Minibinder substitutions against a leucine-responsive regulatory protein

Target, leucine-responsive regulatory protein from Rhodobacterales: MQPLDDRDRQILRLLQEDSRISNAELAERVGMSASALWRRVRALEETGVIERYGAVVNAPAMGLGFQAIVHVHLTRHDPEKLVEFIRAVEHSPLVQECYATTGQSDYHLRVLAPDLEAYNRFLEDFLFRLPAVASAQTNVVLRTIKRDRPVMP

Starting binder: GYSEEDKKKALKILKKFADKYAKKEIYSSLDVLGDALKAAKEARKYARVSLSVEFEKLPDGDPNILKMIVKFKLDPEVIEVEVEVKLN

Computed backbone of the complex, before any changes:
């Protein structure tokens, strides 16, 4: 696999700013022919440098006004309970992100819910029903300062 | 910076929360969490206040009751409330 060159980096910057940019305009800005650009973008997609295209949605505008960072502590080591926890988290629509981390807790979750009542039901119906979960610290997000910035090649 | 009078106002708000939940009862998690968020929000008008909320499974009988620990930090003061709650 070829390392990224300066034109690859420029393509990635422009696409992250506005992926609706036309191939013609992108080619002009990068200084390539349209056919050369098309092949280059396709190569970035096929090699997995570009993972996917998607829209970033305003969660509060969708009625999802409650956000929490949840630090989860698991019970003693039990591989089956851990697999169940991971599978459950992967399939939960309220869990936006989950990381296994170093530090004081075992897992960090970012949870989006409509409101406090929905979050309370998430604790009751989902999180504390999982056998692996011993405790969880809820850190309610008061304000989002910075989110989802472009990866600057 | 903020004044000693502002800090006193913030502490008064947080202590009012602690007094409300001082009795040994089983509370509604929604009520306690909601009141903690309101208290932190109001106190933040006057001083920098952090809020930490932890839920913990109890080792004994009723699986529907959790220990809830609410901690407010307003340096150097810490106001901590520990209660048992129902999640529903």
């Amino acid at each position: 696999m070829q390392p990224l060159d300066d034109r690859d980096r420029q393509i990635l910057r422009l696409l992250q700013e506005d992926s609706r940019i036309s191939n013609a305009e992108l080619a002009e800005r990068v200084g390539m022919s349209a056919s050369a650009l098309w092949r280059r973008v396709r190569a970035l997609e096929e090699t997995g440098v570009i993972e996917r295209y998607g829209a970033v949605v305003n969660a509060p505008a969708m009625g999802l006004g409650f956000q929490a960072i949840v630090h989860v502590h698991l019970t003693r080591h039990d591989p089956e309970k851990l697999v169940e926890f991971i599978r459950a988290v992967e399939h939960s629509p309220l869990v936006q992100e989950c990381y296994a981390t170093t530090g004081q807790s075992d897992y960090h979750l970012r949870v989006l819910a409509p409101d406090l009542e929905a979050y309370n039901r998430f604790l009751e119906d989902f999180l504390f029903r999982l056998p692996a979960v011993a405790s969880a610290q809820t850190n309610v997000v008061l304000r989002t300062i910075k989110r989802d910035r472009p990866v600057m090649p | 910076g903020y004044s000693e009078e502002d800090k006193k106002k913030a502490l008064k708000i947080l202590k009012k929360f602690a007094d409300k939940y001082a009795k040994k009862e089983i509370y509604s998690s929604l009520d306690v969490l909601g009141d903690a968020l309101k208290a932190a929000k109001e106190a933040r008008k006057y001083a920098r206040v952090s809020l930490s909320v932890e839920f913990e499974k109890l080792p004994d009988g009723d699986p529907n009751i959790l220990k809830m620990i609410v901690k407010f930090k307003l340096d150097p003061e810490v106001i901590e409330v520990e209660v048992e709650v129902k999640l529903n």

The site combines a target helix, running from Leu116 to Arg129, with a nearby strand, Ala134 to Val140. The binder's second helix lays Leu30, Leu33 and Leu37 around Leu116, while its first strand pairs with the target strand through the backbones of Val53, Phe55 and Lys57. Below, residues numbered above 100 belong to the target, as does Phe66; all others are the binder's. Every structure and outcome here is computed, with no experiment behind it.

Trial 1. The variant has phenylalanine in place of Leu14, which makes no steady target contact, and tryptophan in place of Phe55, which rests against Leu123 and Phe128. Applied to the starting design, the pair is predicted to be binding-neutral. Trp55 keeps those contacts and reaches Thr138, Phe14 stays off the target, and Ser29 loses its hydrogen bond to Asn120. There seems to be room for a larger ring, without a net benefit. The starting design remains the best design so far.

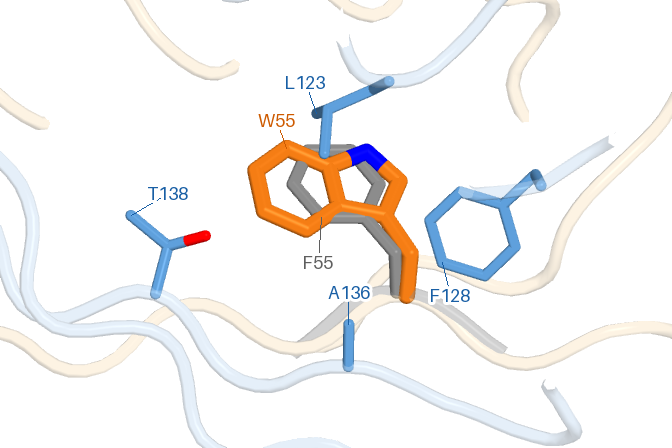
Tryptophan in place of Phe55 beside Leu123, Phe128 and Thr138, with the old side chain gray, the new one orange and target residues blue. In every panel, a dashed line is a polar contact in that particular model; the text follows the consensus of the predictions, so the two can differ.

Trial 2. Methionine goes in place of both Leu37, which touches Leu116 and Val140, and Leu66, which touches Phe128, with glutamine in place of Glu54, next to Gln137. Predicted engagement of the target wanes, and the variant is dropped. All three positions keep their partners and Met37 adds the target's Phe66, so the contacts do not explain the decline. Flexible methionines may fit less snugly than branched leucines.

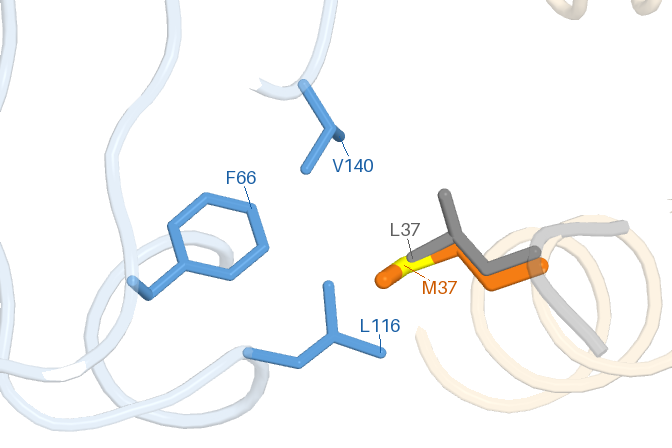
Methionine in place of Leu37, with the target's Phe66, Leu116 and Val140.

Trial 3. This trial puts serine in place of Ala22, a loop residue off the interface, and arginine in place of Glu54, which lies against Gln137. Carrying these, the binder is expected to bind no differently from the best design so far, which stays. Arg54 still meets Gln137, and Ser22 gains no partner. Beside this uncharged polar neighbor, the sign of the charge appears to matter little.

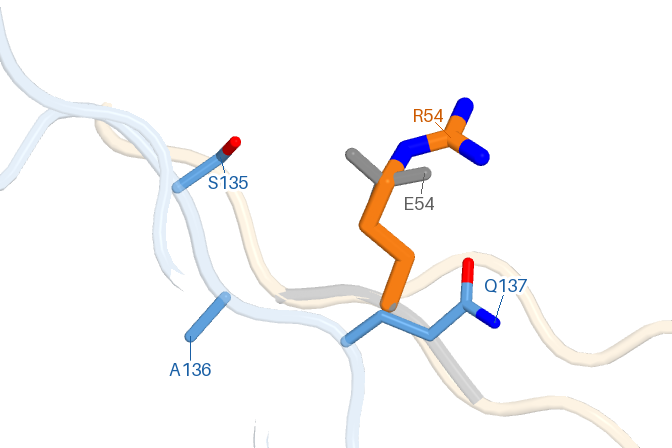
Arginine in place of Glu54, with Ser135, Ala136 and Gln137.

Trial 4. Tryptophan in place of Phe55, the partner of Leu123 and Phe128, now comes with valine in place of Leu87, which touches Leu123 and Glu124 and hydrogen-bonds to Asn120 through its backbone. The combination is modelled as binding-neutral and is not kept. Trp55 again adds Thr138, while Val87 retains only Glu124. The leucine's other contacts look dispensable, unless the larger ring compensates.

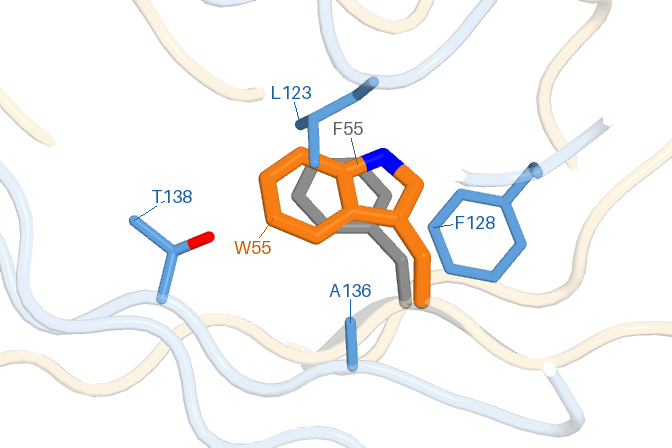
Tryptophan in place of Phe55, with Leu123, Phe128, Ala136 and Thr138.

Trial 5. Valine in place of Leu87, by Asn120, Leu123 and Glu124, is joined by serine in place of Leu30, which covers Leu116 and Glu117. Predicted engagement falls sharply, and the variant is discarded. No reliable bound arrangement emerges. Since Val87 is tolerated in trial 4, Ser30 is the likelier cause: a small polar side chain cannot shield Leu116 from water as leucine does.

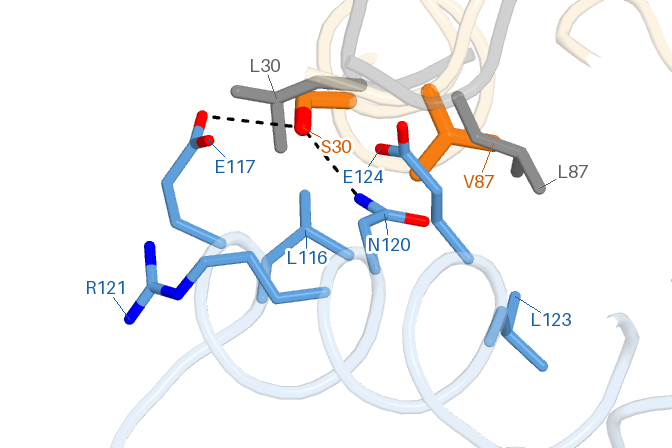
Valine in place of Leu87 and serine in place of Leu30, with Leu116, Glu117, Asn120, Leu123 and Glu124.

Trial 6. Valine goes in place of Leu33, which sits against Leu116 and Tyr119, and lysine in place of Val53, whose backbone pairs with Thr138. The binder is predicted to be far weaker than the best design so far, which stands. Its position on the target is uncertain. Valine is shorter than leucine and less suited to a helix, while lysine brings charge to the paired strand; either could be responsible.

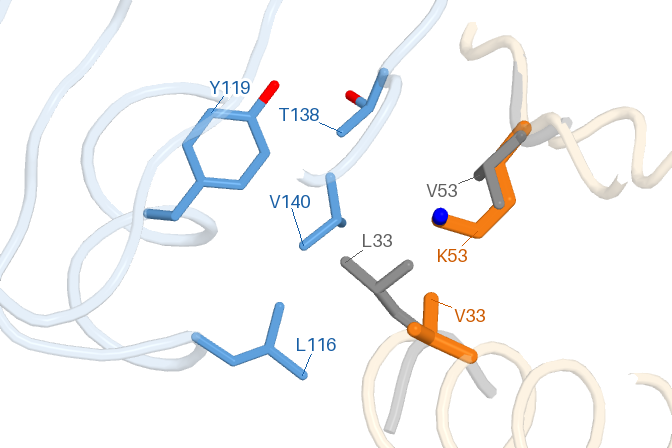
Lysine in place of Val53 and valine in place of Leu33, with Leu116, Tyr119, Thr138 and Val140.

Trial 7. The substitutions are lysine in place of Glu54, alongside Gln137, and isoleucine in place of Leu87, which contacts Asn120, Leu123 and Glu124. Together they are predicted to favor binding, and the variant becomes the best design so far. Lys54 stays against Gln137, Ile87 lies on Glu124 and Arg129, and Ser29 gains a hydrogen bond to Glu124. The binder may sit better along the target helix, though neither substitution can be credited alone.

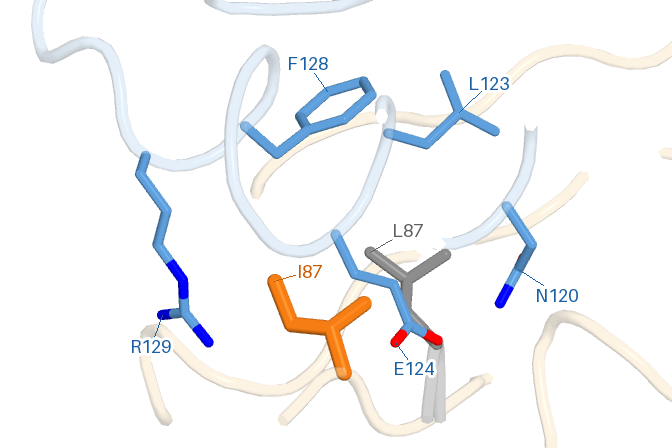
Isoleucine in place of Leu87, with Asn120, Leu123, Glu124 and Arg129.

Trial 8. Histidine goes in place of Arg44, which touches Leu142, and isoleucine in place of Lys57, which lies against Phe128 and Val133 and hydrogen-bonds to the backbones of Leu130 and Val133. Modelled engagement drops steeply, so neither is kept. His44 only grazes Leu142, and Ile57 holds just Ala134. Leu37 also loses Leu116, and Ile87 loses Arg129. Isoleucine has no amino group to offer the loop's backbone carbonyls, which plausibly explains part of the loss.

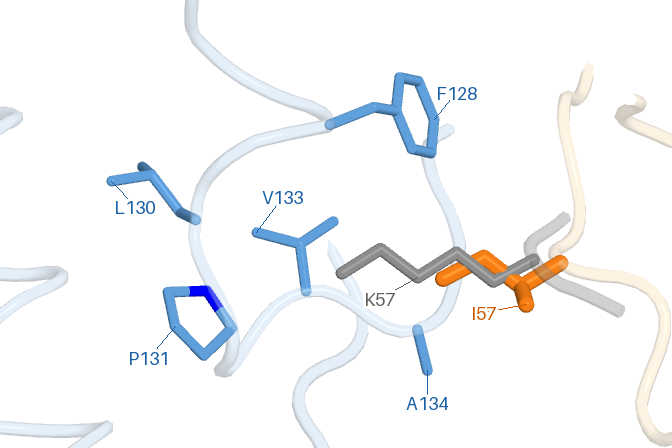
Isoleucine in place of Lys57, with Phe128, Leu130, Val133 and Ala134.

Trial 9. This variant has lysine in place of Leu33, the neighbor of Leu116 and Tyr119, and proline in place of Lys86, which brushes Glu124. It is expected to be a much weaker binder than the best design so far and is set aside. The prediction settles on no dependable complex. A charge against those hydrophobic side chains is probably costly, but proline could also disrupt the binder's last strand.

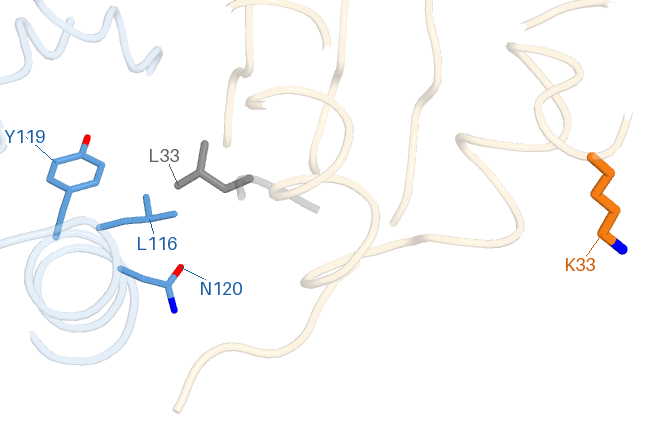
Lysine in place of Leu33, overlaid on the earlier design's pose, with Leu116, Tyr119 and Asn120.

Trial 10. Valine goes in place of Ala40, which has no steady contact, isoleucine in place of Glu56, next to Ser135, and leucine in place of Ile87, next to Glu124 and Arg129. The set is computed to be binding-neutral and is not adopted. Val40 finds no partner and Ile56 keeps Ser135. Leu87 trades Arg129 for Asn120, Leu123 and Phe128, while the hydrogen bonds from Ser29 to Glu124 and Asn64 to Arg129 disappear. Gains and losses may cancel, suggesting either isomer can serve at position 87.

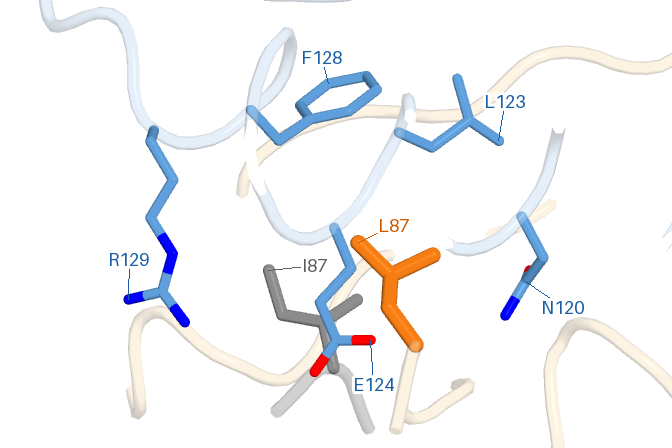
Leucine in place of Ile87, with Asn120, Leu123, Glu124, Phe128 and Arg129.

Trial 11. The trial puts glycine in place of Ser29, which hydrogen-bonds to Asn120 and Glu124, and asparagine in place of Lys57, which reaches past Phe128 to the Leu130 and Val133 backbones. Predicted engagement weakens greatly, and the best design so far is unchanged. No trustworthy placement is found. Glycine lacks the hydroxyl and can loosen a helix, and asparagine is probably too short to stand in for lysine; their effects cannot be separated.

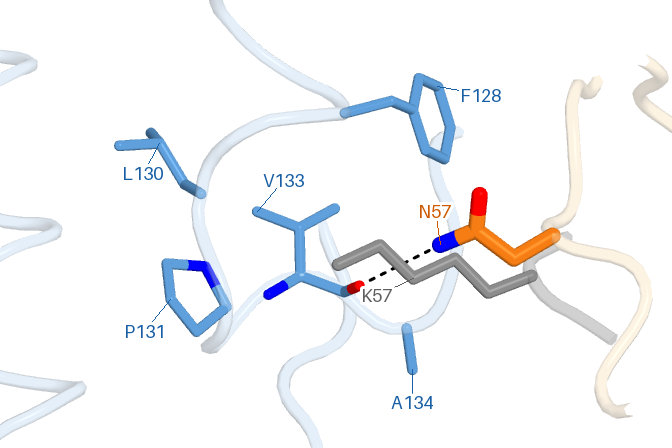
Asparagine in place of Lys57, with Phe128, Leu130, Val133 and Ala134.

Trial 12. Alanine goes in place of both Ser29, bonded to Asn120 and Glu124, and Leu30, which now covers Leu116, Glu117 and Asn120. Valine goes in place of Ile87, by Glu124 and Arg129. Carrying all three, the binder is modelled as far weaker, and none is retained. The complex is too uncertain to read contacts from. Shrinking Leu30 is again a suspect, here compounded by losing the serine hydroxyl.

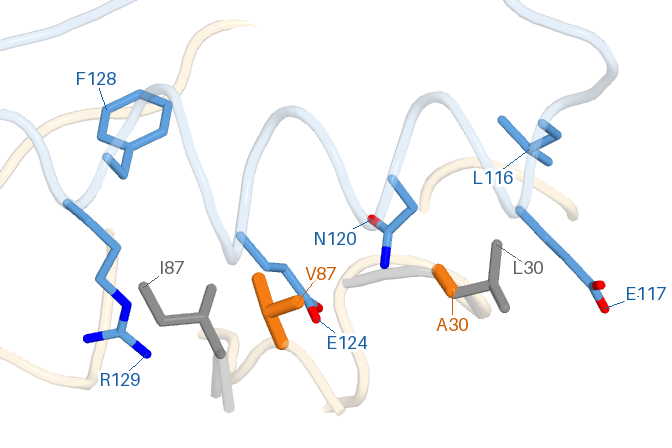
Valine in place of Ile87 and alanine in place of Leu30, overlaid on the earlier design's pose, with Leu116, Glu117, Glu124 and Arg129.

Trial 13. The variant has serine in place of Leu30, over Leu116, Glu117 and Asn120; lysine in place of Glu56, beside Ser135; and aspartate in place of Pro63, which skims Arg129. These are predicted to strongly disfavor binding and are dropped. Ser30 hydrogen-bonds to Asn120 but leaves Leu116 and Glu117. Lys56 keeps Ser135, and Asp63 has no steady partner. Elsewhere Lys57 gains a bond to the Phe128 backbone, while Ser29 loses Asn120 and Ile87 loses Arg129. New hydrogen bonds apparently cannot make up for the leucine's packing.

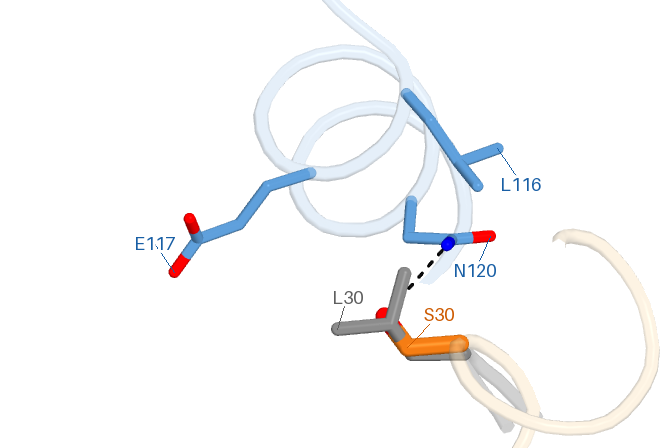
Serine in place of Leu30, with Leu116, Glu117 and Asn120.

Trial 14. Alanine goes in place of Ser52, by now only lightly touching Gln137, Thr138 and Asn139, and proline in place of Val70, which is off the interface. Predicted engagement intensifies, making this the best design so far. Ala52 settles against Gln137 as Lys54 leaves it, and Pro70 makes no steady contact. A methyl group may suit this spot better than an underused hydroxyl, although proline could act indirectly through the fold.

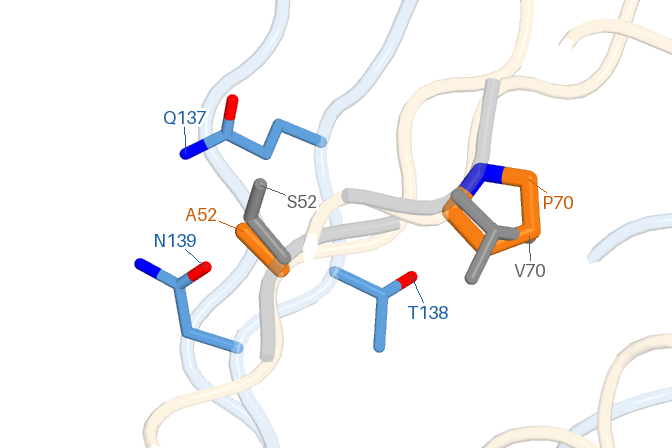
Alanine in place of Ser52 and proline in place of Val70, with Gln137, Thr138 and Asn139.

Trial 15. Methionine in place of Phe55, which contacts Leu123 and Phe128, comes with glutamate in place of Arg48 and glycine in place of Asp75, both loop residues without steady target contact. The binder is predicted to be stronger than the best design so far and replaces it. Met55 keeps Phe128 and the backbone bond to Ala136 but gives up Leu123, and the loop positions stay off the target. The contacts do not account for the gain, which could come from any of the three.

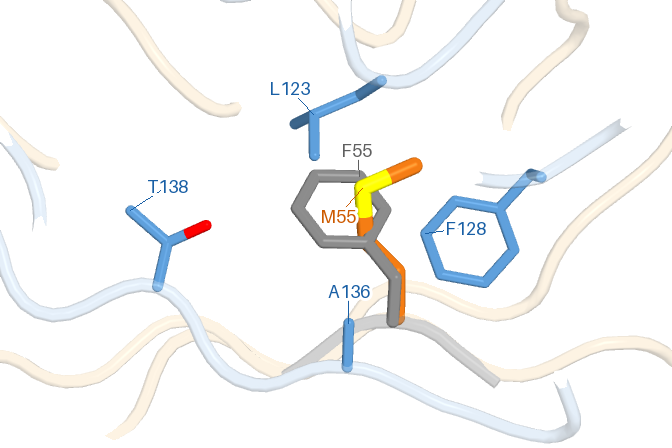
Methionine in place of Phe55, with Leu123, Phe128, Ala136 and Thr138.

The best design overall carries the substitutions of trials 7, 14 and 15. Its interface is modelled with confidence, and it is predicted to bind far better than the starting design.

Final binder: GYSEEDKKKALKILKKFADKYAKKEIYSSLDVLGDALKAAKEARKYAEVSLAVKMEKLPDGDPNILKMIPKFKLGPEVIEVEVEVKIN

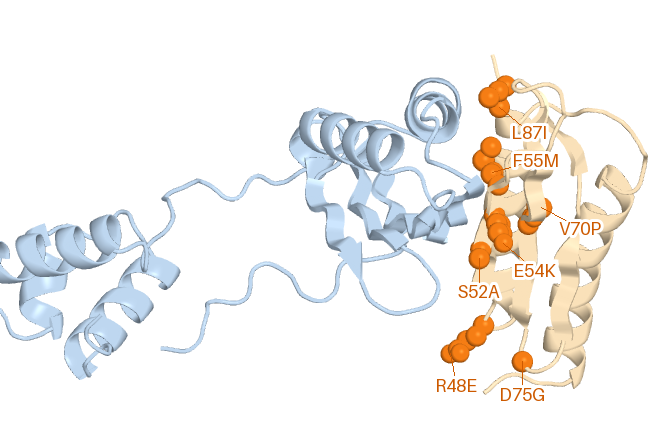
The final complex, with the target pale blue, the binder pale orange and side chains that differ from the start as orange spheres.

Against this target, the predictions favor leucines at binder positions 30, 33 and 37, covering Leu116, Tyr119 and Val140, with Ser29 offering its hydroxyl to Asn120 and Glu124. They favor a strand paired with Thr138, Ala136 and Ala134, ending in a lysine at 57 long enough to reach the loop backbone. Phe128 is best met by hydrophobic side chains: Leu66, and at 55 methionine, although aromatic rings also fit. Alanine suits position 52, and isoleucine or leucine suits 87, while 54 and 56 appear to accept varied chemistry. The changes to avoid are shrinking Leu30, shortening or charging Leu33, and replacing Lys57 with a shorter side chain. None is tested alone, but every variant containing one is predicted to bind far more weakly.